User: The target is a eukaryotic HIT domain-containing protein, and the binder is an 89-residue minibinder.

Target: MLLAGEIPSMKLTETEKLYAFLDINPLSKGHSLVIPKYHGEKLHDVPDDYLADAMVMAKKIAIATGATDYNILQVVPHVHFHVIPKPSASDEEGLVIGWPQKTGLQDELKKLCEDIKSKL

Starting binder: GYVSEVVDDDGEFIIDVPYEQYGGATVWHILVYERDDDLPDDGSPYRLIEVFQLATEYLENEEEIDAALEEVLEVAKELAREVIAEYRQ

Predicted structure:
């Protein structure tokens, strides 16, 4: 059974390139979404000018929420950017990243760095 | 992520229903697009015109997610038809 959370989005703003609204299941007060108005499965499928506008809008929204600290995330396919205000100045944990960290070996890091640079 | 055609015969509108699980729920985004041939043709010439959100309980496995997606898709199609009807006014 579906939860009764189906409502028209609480639209914050809309531009020619962007659609922005509040998340209905927020992680914090002011948690918002910014979606490029271009149909793209992955970030790299969305034209650069849409992405540039999206990042600027995400900043404007974050400021409008009153947050001094916040996160901007793009996680799953069908591009949408989360704007997640830090819940309070006393939040010591922050957003938790679940991927395990590994120590980078110097020789491996150097080879990787050169490989990536050659493809930029 | 999930992509389907809406009811119109000419392929003028499509929907996507991506989802994420956080905060003890599954949040489904219902994205309604209209075809716009003026857009660059390197992904799909569709422009987002409307967004709905739906939250369901946290789903434990792929079978539950697949079943919920079928239900959510039916809701998404109904919402899209309403958007299309208003849009063509």
């Amino acid at each position: 059974m579906l939860l009764a959370g189906e409502i028209p989005s609480m639209k914050l703003t809309e531009t020619e390139k962007l659609y922005a609204f509040l998340d209905i299941n927020p992680l914090s007060k002011g948690h918002s979404l910014v979606i490029p108005k271009y149909h793209g499965e992955k970030l790299h499928d969305v034209p650069d000018d849409y992405l540039a506008d999206a990042m600027v809008m995400a900043k404007k929204i974050a400021i409008a929420t009153g947050a001094t600290d916040y996160n901007i995330l793009q996680v799953v396919p069908h591009v949408h950017f989360h704007v997640i205000p830090k819940p309070s100045a006393s939040d010591e944990e922050g957003l938790v990243i679940g991927w395990p960290q590994k120590t980078g070996l110097q020789d491996e890091l150097k080879k990787l760095c050169e490989d990536i640079k050659s493809k930029l | 992520g999930y992509v389907s055609e809406v009811v119109d015969d000419d392929g003028e509108f499509i929907i996507d229903v991506p989802y994420e699980q956080y905060g003890g729920a599954t949040v489904w985004h219902i994205l309604v697009y209209e075809r716009d041939d003026d857009l660059p043709d390197d992904g799909s010439p569709y422009r987002l015109i409307e967004v709905f959100q739906l939250a369901t309980e946290y789903l434990e496995n792929e079978e539950e997610i697949d079943a919920a997606l079928e239900e959510v898709l039916e809701v998404a199609k109904e919402l899209a038809r309403e958007v299309i009807a208003e849009y063509r006014q």

How does the starting design sit?

Model: The structures and outcomes here are all computed, and none has been tested experimentally. The binder presents a sheet, with Y46 and L48 on its fourth strand forming backbone hydrogen bonds to target H39 and K37. Further along, binder L48, V51 and Q53 cover a largely hydrophobic patch of target Y19, F21, I24 and I35. On the second strand, binder D16, E20 and Y22 reach target D23 and several histidines, while a binder loop lies against target Y38.

User: What does Y22L+Q53Y do?

Model: It is predicted to be harmless, with no real gain. Binder L22, on the second strand, still touches target L27 and H82 but loses the hydrogen bond to target D23. Binder Y53 spreads across target I7 through M10, while binder E50 loses its bond to target Y19. Gains and losses may cancel, and the starting design stays.

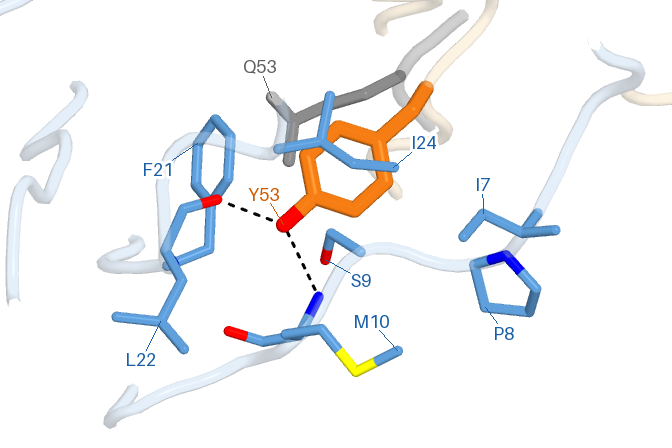
Q53Y with target I7, S9, M10, F21 and I24, showing the old side chain in gray, the new in orange and target residues in blue. The close-ups each come from a single predicted structure, whose polar contacts are dashed; the text counts only contacts that most of the models share.

User: And H29F?

Model: This mutation is expected to enhance affinity. On the third strand, binder H29 only grazes target F21, L33 and H80, whereas F29 rests against F21 and L33. A nonpolar ring probably suits those hydrophobic neighbors better than a polar imidazole. Binder L31 and Y33 also pick up contacts with target H78. This becomes the best design so far.

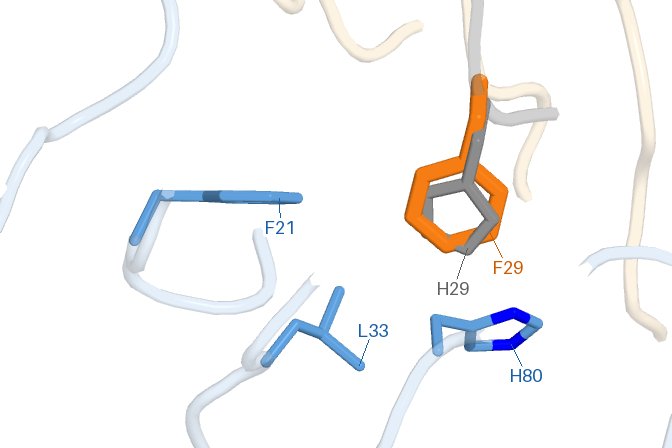
H29F with target F21, L33 and H80.

User: How does Y46F+L54F fare on top of that?

Model: It is predicted to be harmful. Binder F46 keeps tyrosine's contacts with target H39, and F54, on the same strand, reaches target L3. However, binder L31 and Y33 lose target H78, and binder V51 loses its backbone bond to target S9. That suggests a small shift in fit, though neither mutation can be singled out. Both are dropped.

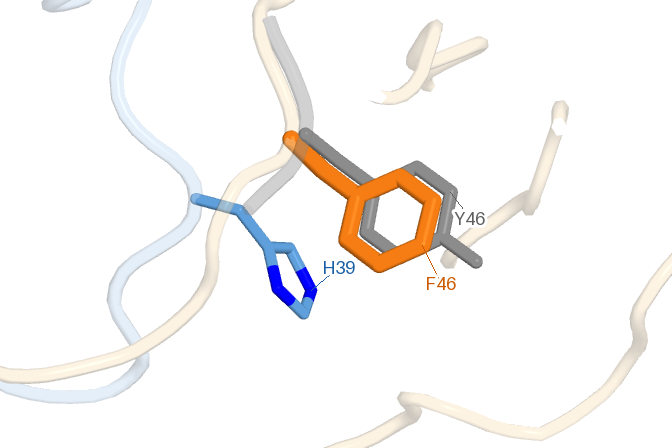
Y46F beside target H39.

User: What about Y22F+Y33N+L79M?

Model: This mutant is expected to reduce affinity sharply, and it cannot be placed reliably on the target. Binder Y22 had hydrogen-bonded to target D23, and binder Y33, on the third strand, had touched target H39 and H78. Binder L79, in the helix, had no consistent contact. Losing a hydroxyl, losing a ring or disturbing the fold could each matter, so none is kept.

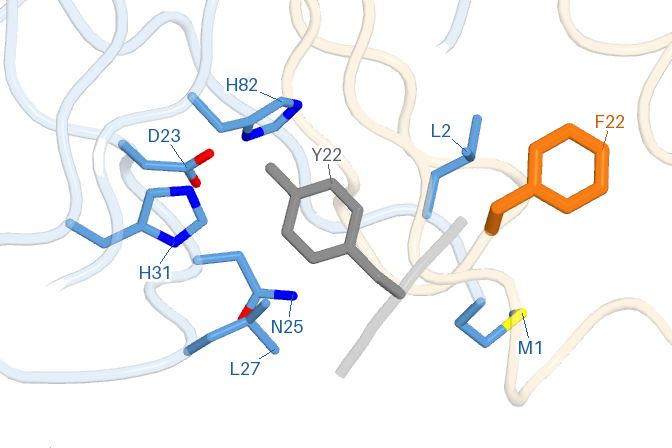
Y22F laid onto the earlier design's pose, with target D23, N25, L27, H31 and H82.

User: Does D42E change anything?

Model: It is predicted to be neutral and is not adopted. In the binder loop, D42 hydrogen-bonds to target Y38, while the longer glutamate finds no lasting partner. That bond appears dispensable.

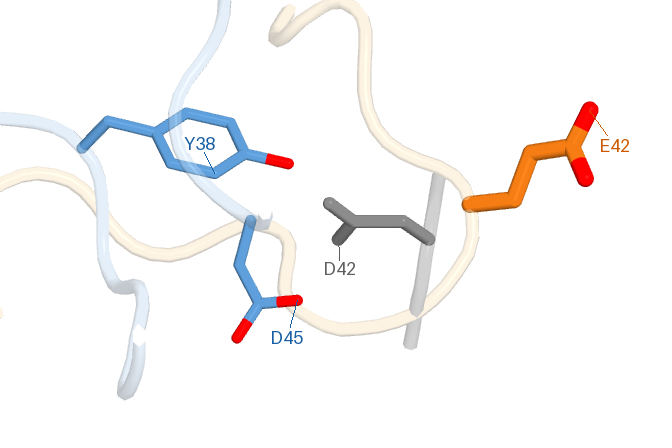
D42E with target Y38 and D45.

User: What happens with Y22R+R47V+A55K?

Model: Together they are expected to enhance affinity, and all three carry forward. Binder R22 forms a salt bridge with target D23 and hydrogen-bonds to target N25, giving up tyrosine's contacts with target L27, H31 and H82. On the fourth strand, binder V47 sits against target K37, which the like-charged arginine only brushed, and binder K55 reaches target N25. Better charge matching is a plausible reason, but the credit belongs to the set.

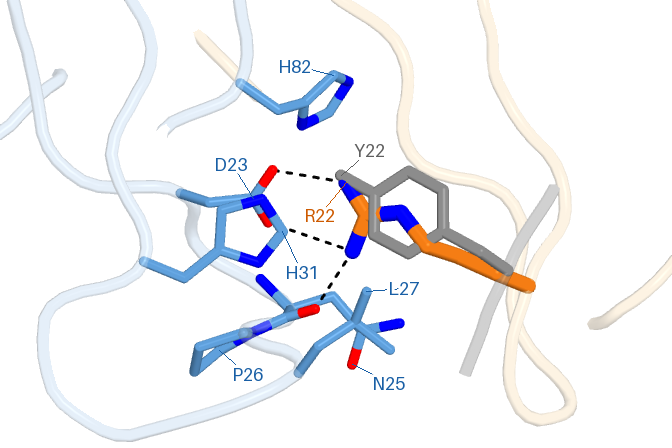
Y22R with target D23, N25, L27, H31 and H82.

User: How about L54M+E71Y?

Model: Predicted affinity is about unchanged. Binder M54 touches target E6 just as leucine does. In the helix, binder Y71 meets target L3, where glutamate only skimmed target L2. Extra contact with the target's N-terminus seems to offer little, and the best design so far stands.

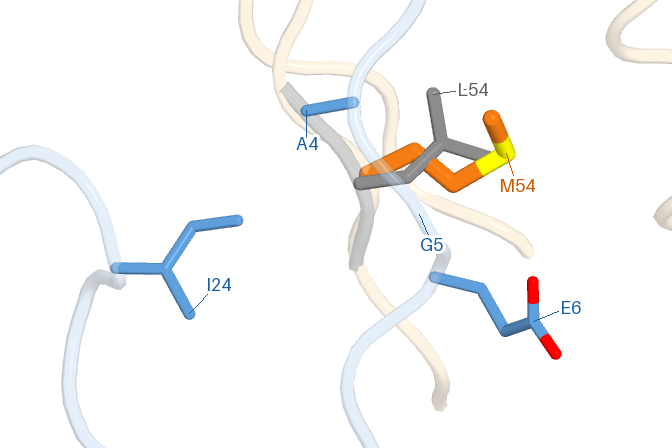
L54M with target A4, G5, E6 and I24.

User: And Q53W?

Model: It is predicted to be harmful and is discarded. The side chain of binder Q53 hydrogen-bonds to the backbone of target L22 and I24. Tryptophan touches more of the target, adding S9, D23 and L33, but loses both bonds. The extra bulk probably fails to compensate for leaving those backbone groups unpaired. The earlier tyrosine, tolerated in its pair, kept the bond to target L22.

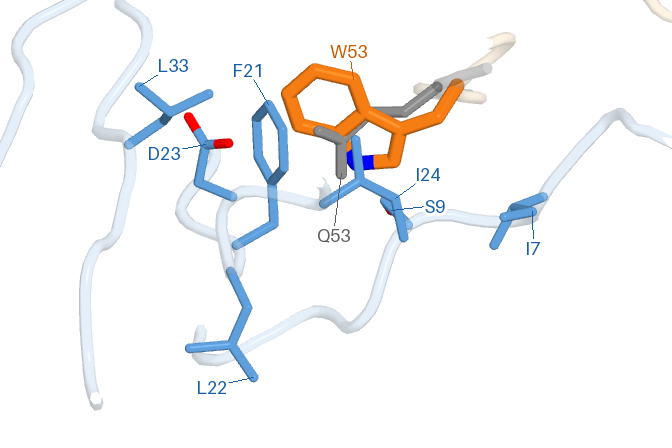
Q53W with target I7, S9, F21, L22, D23, I24 and L33.

User: What does Y33F+L79I do?

Model: A large reduction in affinity is expected, with no dependable binding arrangement, so the pair is left behind. Binder Y33 had rested on target H39, and binder L79 had only grazed target E6. Such modest contacts do not explain the result. The tyrosine hydroxyl may matter, or a branched isoleucine may unsettle the helix. Both mutants that alter these two positions fare very poorly, but neither separates them.

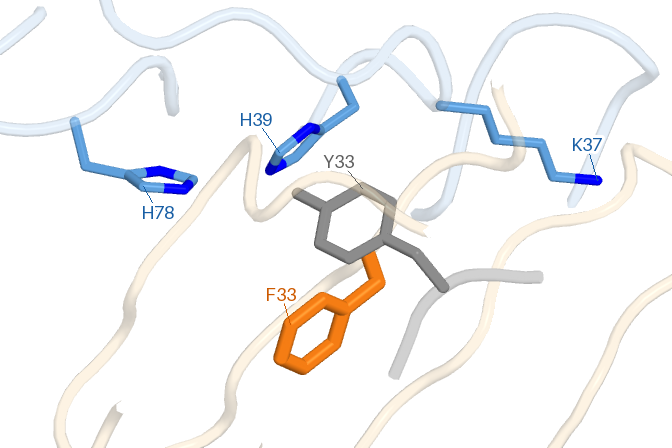
Y33F laid onto the earlier design's pose, with target K37, H39 and H78.

User: What about E71I?

Model: It is predicted to be harmless but is not kept. Binder E71 hardly reaches target L2, and isoleucine makes no persistent contact. Binder Q53 loses a backbone bond to target I7 without apparent cost. This helix position looks peripheral.

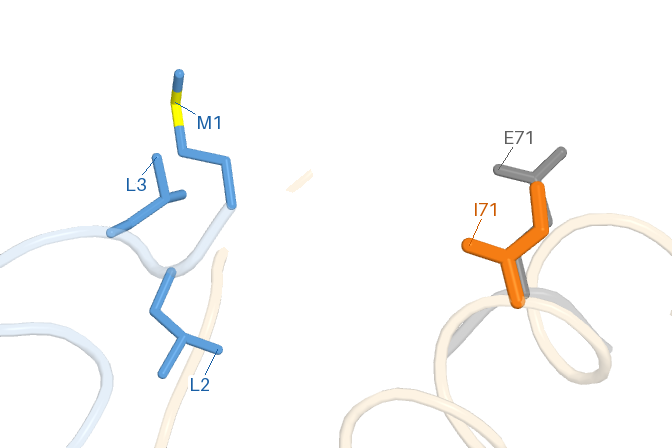
E71I with target M1, L2 and L3.

User: How does P18D+E57P fare?

Model: The pair is predicted to be helpful and gives the new best design so far. On the second strand, binder D18 touches target H78 as proline did, while P57, on the fourth, gives up a faint contact with target L2. Elsewhere, binder R22 gains target L27 and binder F29 gains target H80, although binder E20 now lies near the like-charged target D23. Replacing proline frees a backbone NH and could relax the strand, but neither mutation is tested alone.

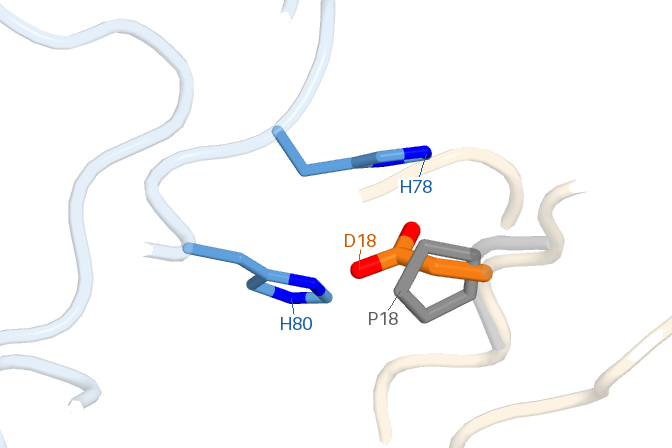
P18D with target H78 and H80.

User: And E64A?

Model: It is expected to leave affinity much the same. Neither side chain at this binder helix position engages the target consistently, so E64 stays.

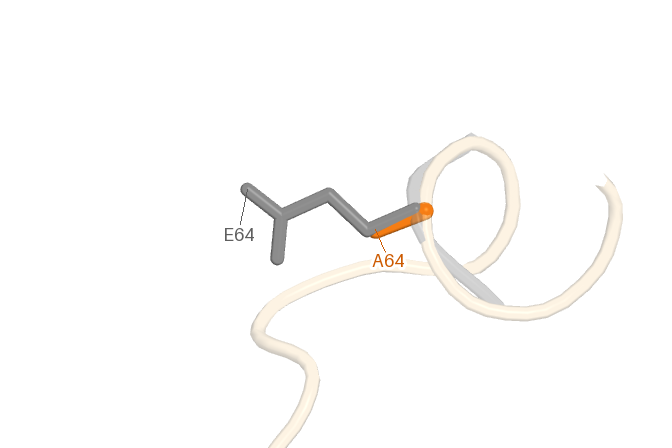
E64A, with no target residue close enough to be drawn.

User: What comes of L54I+T56V?

Model: The predicted effect is neutral. On the fourth strand, binder I54 makes firmer contact with target E6, and V56 just brushes target L2. Binder K55 adds contact with target I24 and a hydrogen bond to target N25. These additions at the interface's edge seem to count for little, and the pair is set aside.

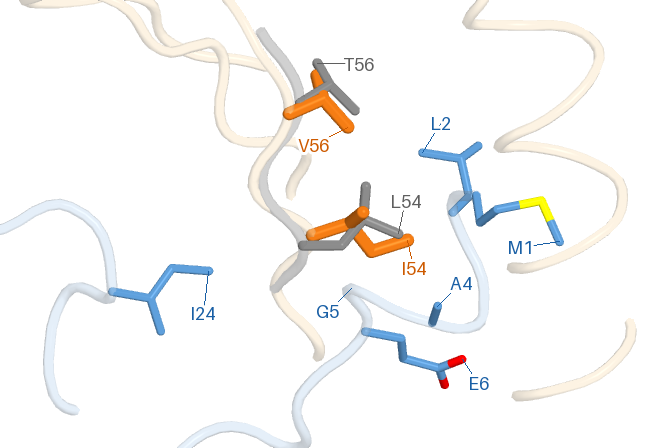
L54I+T56V with target L2, G5, E6 and I24.

User: What about L39K+L42 in place of D42, that is, L39K+D42L?

Model: This loop mutant is predicted to be harmless, without displacing the best design so far. Binder K39 forms a salt bridge with target E16, where leucine only skimmed target Y50, and binder L42 lies against target Y38 and P47. Meanwhile, binder S44 loses its hydrogen bonds to target H39, so the loop may simply trade one set of contacts for another.

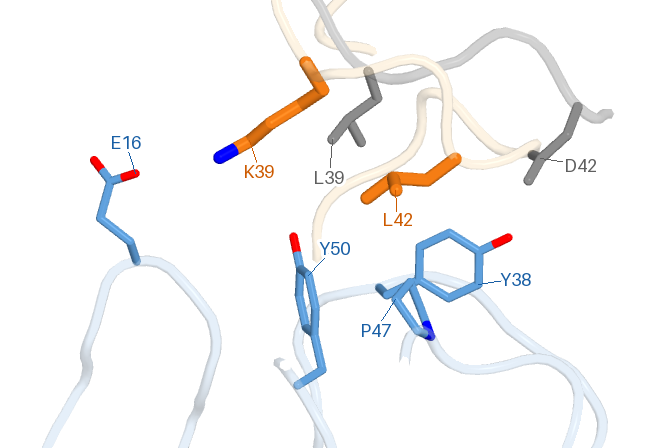
L39K+D42L with target E16, Y38, P47 and Y50, the old binder laid onto the new pose.

User: And S44D+T56V?

Model: No real change in affinity is expected, and neither is adopted. Like serine, binder D44 hydrogen-bonds to target H39, and it adds a backbone bond to target Y38 as binder D42 loses its own bond there. Binder V56 stays clear of the target. Either small polar residue seems to serve at 44.

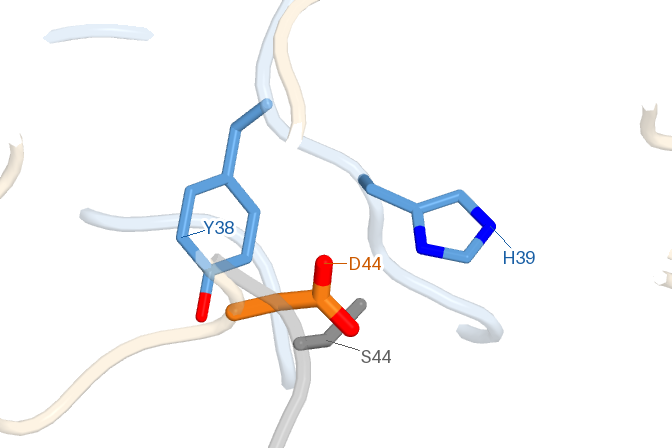
S44D with target Y38 and H39.

User: What does R22Q+V27W+E50T do?

Model: It is predicted to be very harmful and is rejected. Binder Q22 loses arginine's salt bridge with target D23, along with its contacts to target N25 and L27. On the third strand, binder W27 keeps target N25 but loses target I24, and on the fourth, the shorter T50 no longer hydrogen-bonds to target Y19. Three sites weaken at once, so their shares of the damage are unknown.

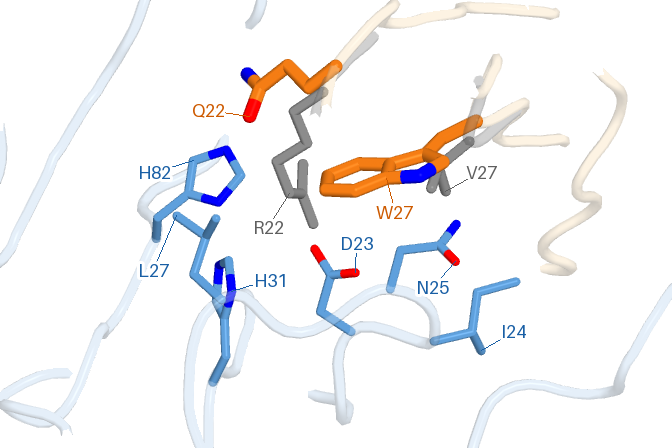
R22Q+V27W with target D23, I24, N25 and L27.

User: How does L39K+D42L+S44D fare?

Model: The combination is predicted to be neutral and is not carried forward. Binder D44 touches and hydrogen-bonds to target Y38 and H39, but binder K39 now only grazes target E16, and binder L42 has no stable contact. The loop's contacts vary between mutants with little consequence, which suggests a tolerant region.

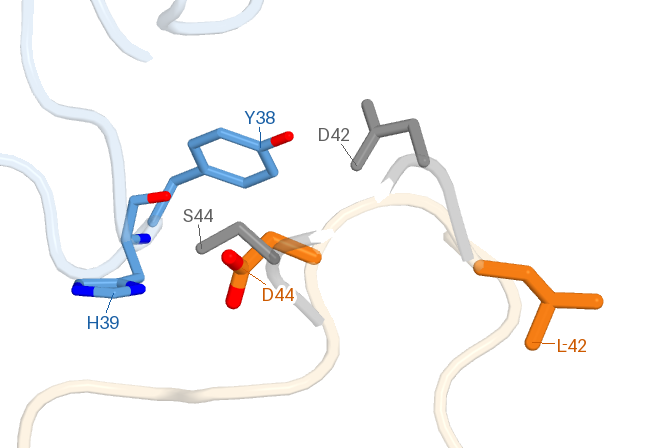
S44D+D42L with target Y38 and H39.

User: And L54I alone?

Model: It is expected to make little difference to affinity. Binder I54 again settles against target E6, which leucine only brushes, while binder D42 loses its bond to target Y38. The two similar side chains appear interchangeable here, and leucine stays.

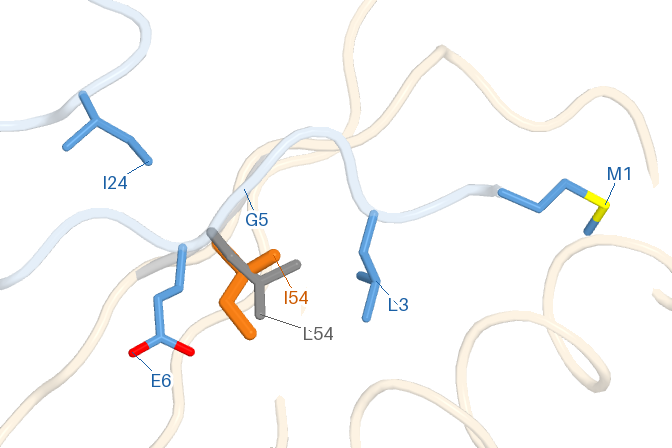
L54I with target G5, E6 and I24.

User: Which design comes out best overall?

Model: It is the one carrying P18D+Y22R+H29F+R47V+A55K+E57P. Its predicted affinity is far better than the starting design's, and its modelled interface is a confident one.

Final binder: GYVSEVVDDDGEFIIDVDYEQRGGATVWFILVYERDDDLPDDGSPYVLIEVFQLKTPYLENEEEIDAALEEVLEVAKELAREVIAEYRQ

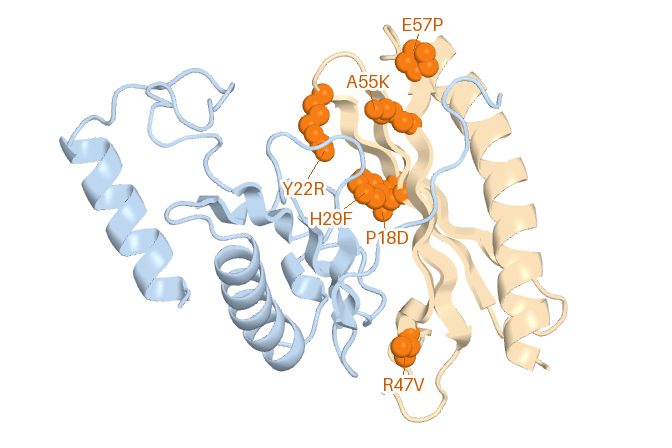
The final complex, with the target pale blue, the binder pale orange and side chains that differ from the start as orange spheres.

User: What does this target want from a binder?

Model: The predictions favor keeping the backbone pairing of binder Y46 and L48 with target H39 and K37, beside a hydrophobic center. Binder L48 and V51 cover target Y19, I35 and F21, and a nonpolar ring at binder 29 meets target F21 and L33. That ring is the only gain traced to a single mutation.

Around this center, they favor matched polar partners: glutamine at binder 53 for the backbone of target L22 and I24, arginine at 22 for target D23, and glutamate at 50 for target Y19. Binder D18, V27, V47, K55 and P57 belong to the favored design too, although the evidence for them, as for R22 and E50, comes from combined mutations.

They argue against tryptophan at binder 53, against Y46F+L54F, against R22Q+V27W+E50T, and against changing binder Y33 and L79 together. The tested substitutions at binder loop positions 39, 42 and 44 and helix positions 64 and 71 are tolerated without gain, as are aliphatic swaps at 54. Extra contacts alone bring little predicted benefit, so the side chains to prefer are those that match the neighboring chemistry while preserving the central hydrogen bonds.